# Reshaping a nanobody against a YlxR family protein

The target is a YlxR family protein from Solirubrobacterales.

Target sequence: MRTCAGCGRRAPRADLHRFARVNGALVPDPAAVLPGRGAWLHESQQCFAAAVSRRGFQRAFRGPVHIPQNIVDSTHTWPRSASTS

Starting nanobody, numbered sequentially along the chain: QVQLQESGGGLVQAGGSLRLSCAASGSDIRYLQVGWYRQAPGKQREFVAISGDGNTYYAGSVKGRFTISRDNAKNTVYLQMNSLEPEDTAVYYCNVLKNFKAYWGQGTQVTVSA

Here is the predicted structure of the unmutated complex.
Amino acid sequence: MRTCAGCGRRAPRADLHRFARVNGALVPDPAAVLPGRGAWLHESQQCFAAAVSRRGFQRAFRGPVHIPQNIVDSTHTWPRSASTS
Amino acid sequence: QVQLQESGGGLVQAGGSLRLSCAASGSDIRYLQVGWYRQAPGKQREFVAISGDGNTYYAGSVKGRFTISRDNAKNTVYLQMNSLEPEDTAVYYCNVLKNFKAYWGQGTQVTVSA
């Protein structure tokens, strides 16, 4: 179980994407092989936007982090919300 | 969907150099995060170098000796490996991230003899 940096809800690791911080930048880590603290996020545009606006990544890393534009661009292929019905 | 093919591995003496290549197809990698990872026998796969959004990152054990680069016209990623040591012996894997999914090549063997 991990806490989503966007919505703040706990979910199984299998339902979340892992990110690491490398030299101050957010780096996707889908294989969970990068060292250090992880930030975990639902595959959801809403959760990504919340993590940005509410500083969810900064809370997870306990410090500043830069979000590269290529990561931002990649999230518009995600569903709008995390829940499916 | 993204297909990766590594080349350039081989046997080299300690202190030598190799350049690995990773040709990508199925997607333009210009704006994608690319990287190199390696796995020695009996060990877990480890990060070597990552390039994305104009920045590069290196594992501490290779910093100053290895350089990641890319040629967007050829849709190809390179790893220049200098001052090679026996501890660098591993299968080296190219990696591309698209839509937060990891795509891996088959790997190329690098062996560094004393």

All structures and binding outcomes here are computed predictions, not measurements.

## 1. D53R

The starting nanobody, our template, has no reliable placement on the target, so the partners of its CDR2 residue Asp53 are unknown. If we can afford only mutants that improve binding, does D53R qualify?

It doesn't; predicted binding goes down. The mutant cannot be placed reliably either, so no contact explains the cost of reversing this charge.

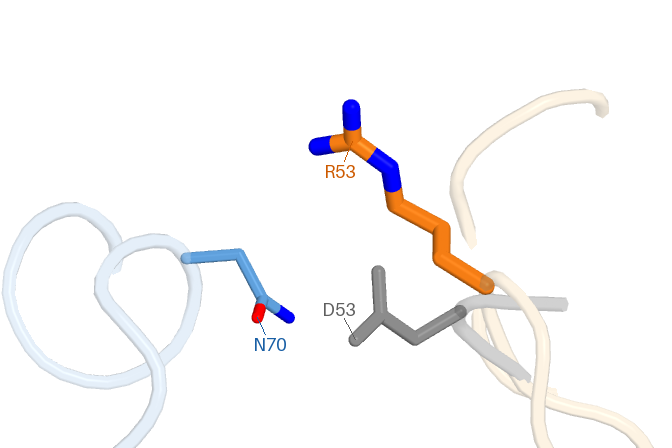
D53R near target Asn70, with the old binder laid onto the new pose, the old side chain gray, the new one orange and the target blue. Each close-up shows one of several predicted models, with close polar atoms joined by dashes; the discussion ignores those that don't recur across predictions.

## 2. I50A

Ile50, also in the binder's CDR2, has no known partners. True or false: trimming it with I50A strengthens binding?

False; predicted binding gets weaker. The placement remains uncertain, so a loss of useful hydrophobic surface is only a guess.

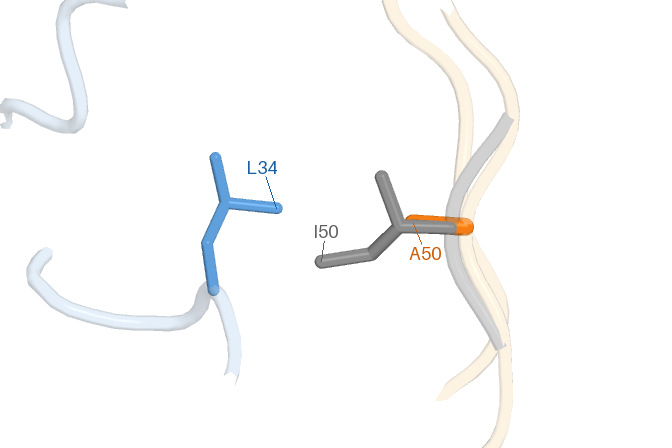
I50A near target Leu34, with the old binder laid onto the new pose.

## 3. Q33Y

This replacement puts an aromatic ring in place of CDR1's Gln33, whose contacts are unresolved. What does Q33Y do to binding?

Nothing notable; predicted binding holds steady. The nanobody still has no settled position, and the template keeps glutamine.

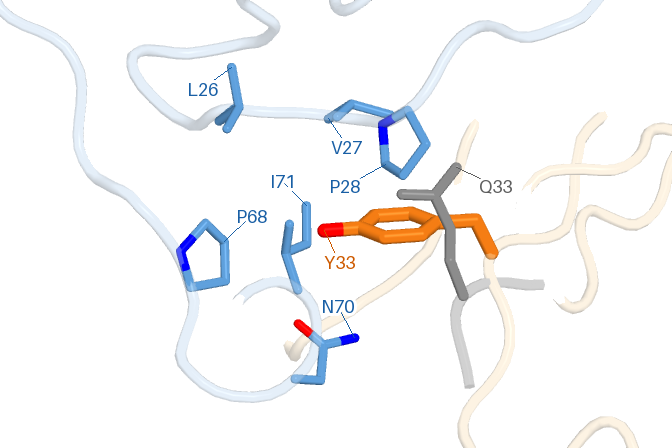
Q33Y with target Val27, Pro28, Asn70 and Ile71.

## 4. N55Q

Asn55 in CDR2, likewise without assigned partners, is lengthened by one carbon. Judge N55Q: does binding drop?

No, it is predicted to stay level. No dependable contacts emerge, and keeping the amide may simply change too little to matter.

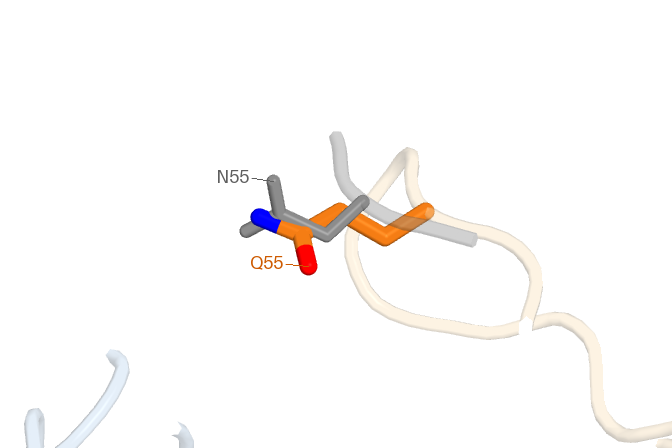
N55Q, with no target residue close enough to draw.

## 5. Y57S

We cannot yet say what CDR2's Tyr57 touches. Serine keeps a hydroxyl but removes the ring. Tighter or looser binding after Y57S?

Neither, really, in the prediction. This mutant can be placed, with Ser57 against target Val22. The ring seems dispensable here, but the template stays unchanged.

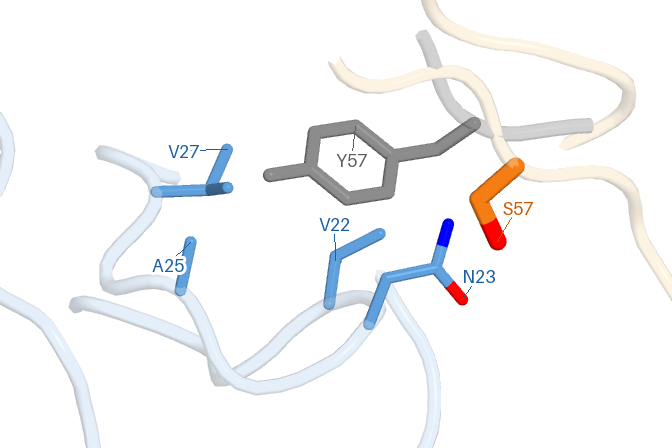
Y57S with target Val22, Asn23, Ala25 and Val27.

## 6. F100W

Phe100 in CDR3, its partners still uncertain, becomes a larger aromatic. How does F100W look for binding?

Unremarkable, with predicted binding about the same. Trp100 rests against target His17, Phe19, Pro28, Ser74 and Trp78. This ring-rich patch apparently accepts extra bulk without rewarding it, and phenylalanine stays.

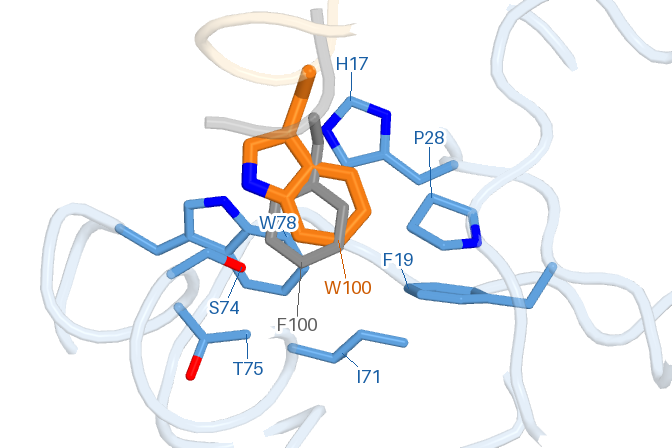
F100W with target His17, Phe19, Pro28, Ser74 and Trp78.

## 7. L97V

Leu97 in CDR3 has no trustworthy contacts either. Valine is shorter and branches closer to the backbone. On a budget reserved for improvements, does L97V qualify?

It qualifies; predicted binding goes up, and this mutant becomes the template. The nanobody now has a defined position, with Val97 against target Pro30. The shorter side chain may let the surfaces settle together.

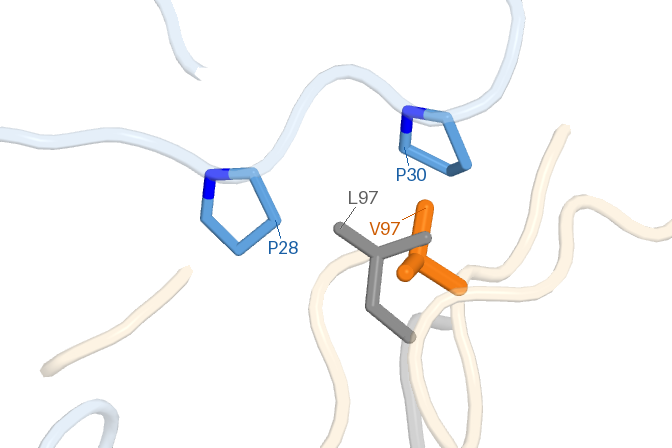
L97V with target Pro28 and Pro30.

## 8. V97A

The binder's Val97 leans on target Pro30. True or false: shrinking it further with V97A strengthens binding?

False; modelled binding weakens, and the placement becomes uncertain again. With both leucine and alanine behind valine, the site probably needs enough hydrocarbon to reach the proline without crowding it.

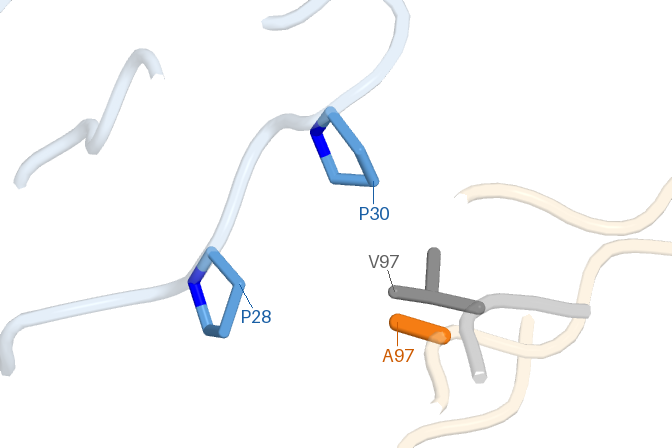
V97A with target Pro28 and Pro30.

## 9. D53L/F100R

In the template, Asp53 lies against target Pro68 and Asn70, while Phe100 meets target His17, Phe19, Pro28 and Trp78. What does D53L/F100R do to binding?

It weakens predicted binding and leaves no reliable arrangement. A charged arginine may suit that largely nonpolar patch poorly, but the replacements come together, so neither can take the blame alone.

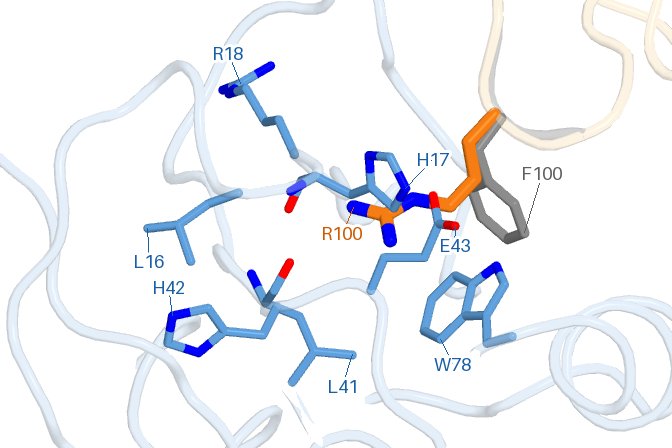
F100R, with the mutant laid onto the earlier design's pose, near target His17, Arg18, Glu43 and Trp78.

## 10. F100Q

Now the binder's Phe100 alone changes, taking its ring away from target His17, Phe19, Pro28 and Trp78. Judge F100Q: does binding drop?

Yes, predicted binding drops sharply, and the nanobody loses its defined position. A flexible, polar amide is probably a poor substitute for a flat hydrophobic face among those rings.

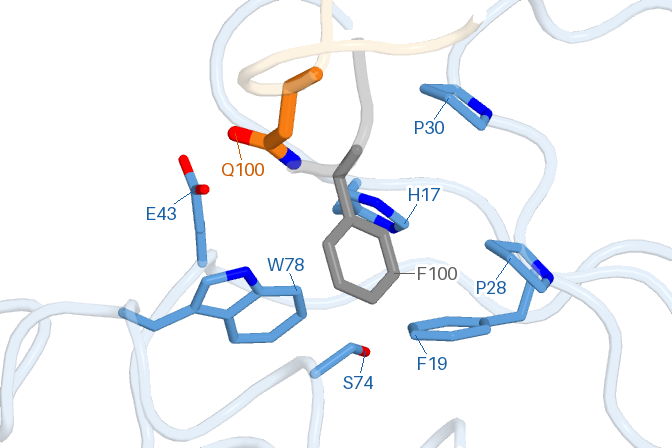
F100Q with target His17, Phe19, Pro28 and Trp78.

## 11. D53G

The binder's Asp53 touches target Pro68 and Asn70, and glycine removes its side chain entirely. Tighter or looser after D53G?

Neither; computed binding is about the same. Gly53 only grazes target Asn70, which suggests that aspartate's contacts contribute little. The template retains Asp53.

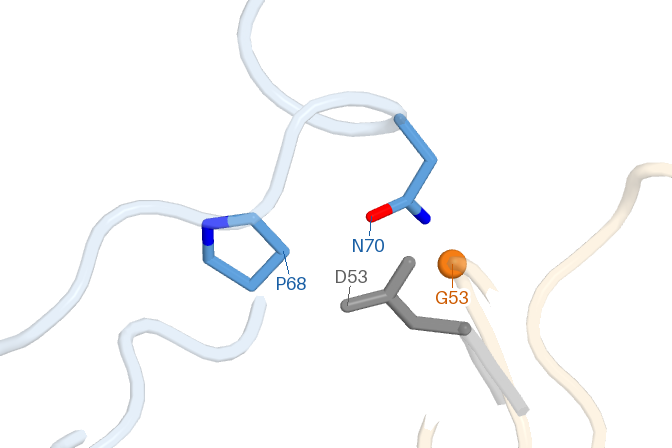
D53G with target Pro68 and Asn70.

## 12. Q33Y

With Val97 in the template, Gln33 forms a hydrogen bond to the backbone of target Pro28. How does Q33Y look in this setting?

Promising: predicted binding improves, and Tyr33 joins the template. It trades that hydrogen bond for packing against target Val27, Pro28 and Ile71, while the binder's Val97 also reaches target Pro28.

A broad ring plausibly covers this nonpolar surface better than an amide does. The same replacement is neutral alongside Leu97, so its value depends on the rest of the binder.

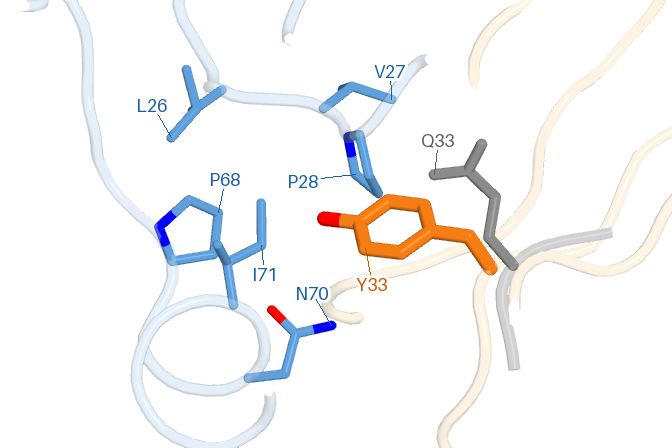
Q33Y with target Val27, Pro28, Asn70 and Ile71.

## 13. Y33I/A102W

The binder's Tyr33 covers target Val27, Pro28 and Ile71, while Ala102 in CDR3 just brushes target Pro30 and Ala31. If we pay only for better binding, does Y33I/A102W make the cut?

It doesn't; predicted binding falls steeply, and no dependable placement remains. Isoleucine may lack the ring's reach, tryptophan may crowd the interface, or both. This mutant cannot separate those possibilities.

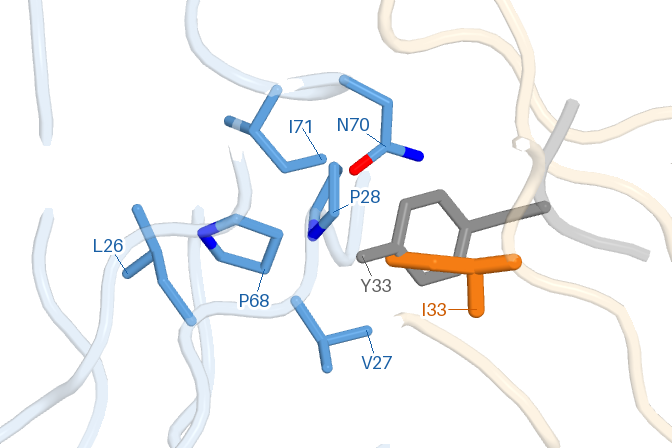
Y33I with target Val27, Pro28, Asn70 and Ile71.

## 14. G52F

Gly52 in CDR2 makes no consistent contact with the target. True or false: giving it a ring with G52F strengthens binding?

False; predicted binding gets much weaker, even though Phe52 reaches target Pro28, Pro68, Asn70 and Ile71. The binder's Tyr33 already uses part of that surface, so the rings may compete for room. Added contact need not be favorable contact.

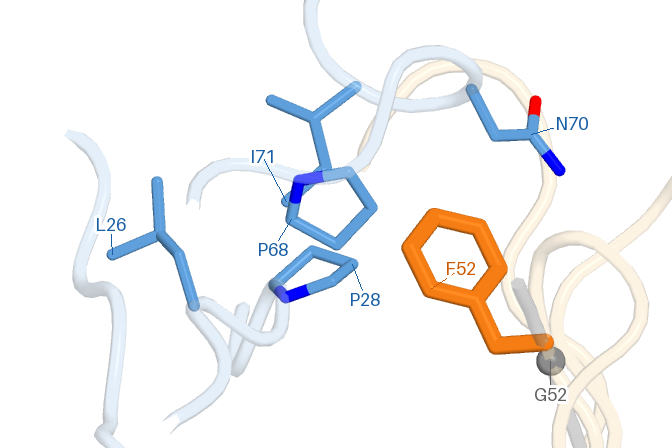
G52F with target Pro28, Pro68, Asn70 and Ile71.

## 15. F100L

The template's Phe100 now sits among target His17, Arg18, Phe19, Pro28, Pro30 and Trp78. Leucine is hydrophobic too, but has no ring. What does F100L do?

It weakens modelled binding. Leu100 meets target His17, Phe19, Pro28, Ser74, Thr75 and Trp78, with a backbone hydrogen bond to that histidine, and the binder's Asn99 picks up target Thr77. These contacts do not explain the loss by themselves; aromatic shape probably matters beyond hydrophobicity.

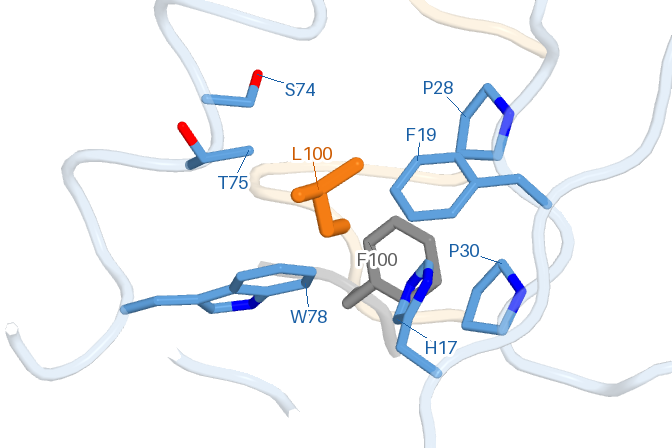
F100L with target His17, Phe19, Pro28, Thr75 and Trp78.

## 16. G52F/Y57D

The binder's Gly52 has no steady partner, and its Tyr57 rests on target Val22 and Asn23. Judge G52F/Y57D: does binding drop?

No, predicted binding climbs, and both replacements enter the template. Asp57 keeps tyrosine's partners, but Phe52 now lies on target Val22, Ala25 and Val27. The binder's Tyr33 gains a hydrogen bond to target Asn70, and its Thr56 a backbone hydrogen bond to target Asn23. Its Phe100 adds target Ser74, while its Asp53 leaves target Pro68.

Since G52F alone is strongly unfavorable, Y57D changes what the ring can do, perhaps by vacating space on a hydrophobic patch. We have no mutant showing Y57D by itself.

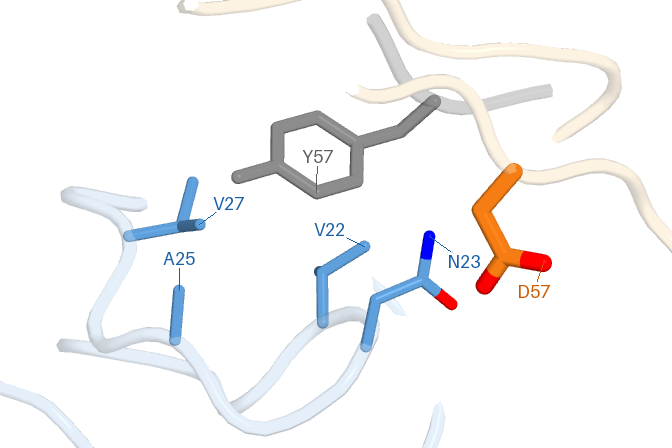
Y57D with target Val22, Asn23, Ala25 and Val27.

## 17. D57L

The binder's Asp57 touches target Val22 and Asn23. Leucine branches similarly but is nonpolar and bulkier. Tighter or looser after D57L?

Much looser, by prediction. Leu57 keeps only target Val22, which the binder's Ile50 now also touches. Its Phe52 shifts from target Val22 and Ala25 toward Pro28 and Pro68, and its Tyr33 loses the hydrogen bond to target Asn70.

This resembles G52F alone, suggesting that either leucine or tyrosine at position 57 displaces the ring from its better site.

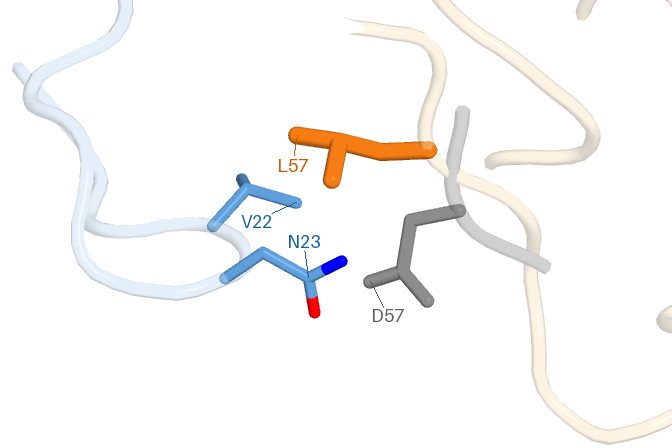
D57L with target Val22 and Asn23.

## 18. F100L

With CDR2 remodelled, the template's Phe100 contacts target Phe19, Pro28, Ser74 and Trp78. How does F100L look here?

Poor; predicted binding deteriorates badly. Leu100 keeps those partners and adds target His17 and Thr75, again with a backbone hydrogen bond to the histidine, while the binder's Tyr33 regains target Ile71. Apparently none of this replaces a ring packed among other rings.

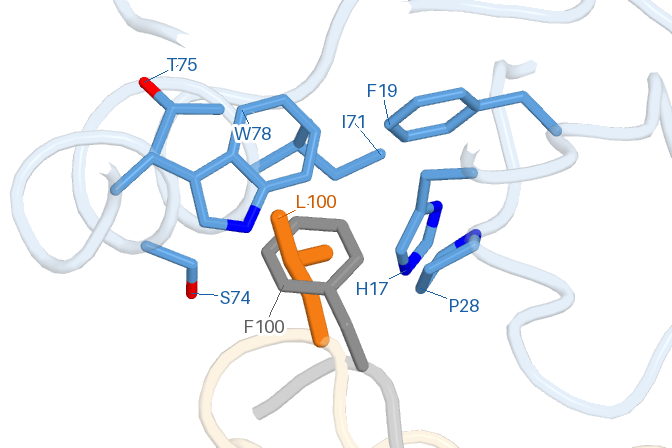
F100L with target His17, Phe19, Pro28, Ser74 and Trp78.

## 19. T56H

Thr56 in CDR2 makes a backbone hydrogen bond to target Asn23. With funds only for improvements, does T56H qualify?

It doesn't; predicted binding is flat, and threonine stays. His56 preserves the bond, probably because a backbone interaction depends little on the side chain.

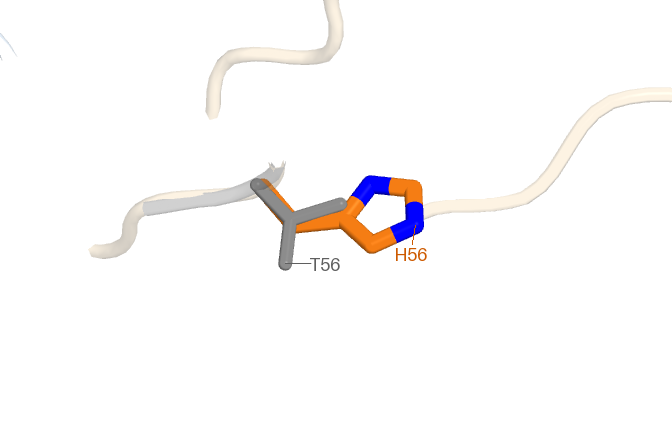
T56H, with no target residue close enough to draw.

## What this target wants from a binder

The best design carries Q33Y/G52F/Y57D/L97V. It is predicted to bind far better than the starting nanobody, with a confidently modelled interface.

Its sequence: QVQLQESGGGLVQAGGSLRLSCAASGSDIRYLYVGWYRQAPGKQREFVAISFDGNTDYAGSVKGRFTISRDNAKNTVYLQMNSLEPEDTAVYYCNVVKNFKAYWGQGTQVTVSA

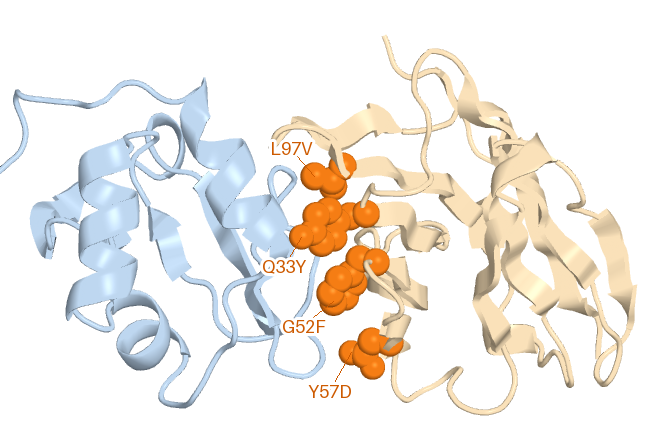
The whole final complex, with the target pale blue, the binder pale orange and side chains that differ from the start as orange spheres.

The predictions favor a largely hydrophobic interface built around target Pro28. Binder position 100 needs an aromatic ring against target Phe19 and Trp78. Position 97 suits a compact valine against target Pro28 and Pro30. With that valine present, position 33 prefers tyrosine, which covers target Val27 and Pro28 and hydrogen-bonds to Asn70. Phenylalanine at 52 is favored on target Val22, Ala25 and Val27 when paired with the small, polar aspartate at 57.

Unchanged binder residues complete the surface. Ile50 meets target Leu34, and the framework's Tyr37, Phe47 and Trp104, whose importance is untested, together cover target Ala31, Val33, Leu34 and Pro35.

The predictions argue against glutamine or leucine at binder position 100, alanine at 50 or 97, arginine at 53, and a bulky hydrophobic residue at 57 alongside Phe52. They favor side chains that fit both the target and their own neighbors over those that merely touch more.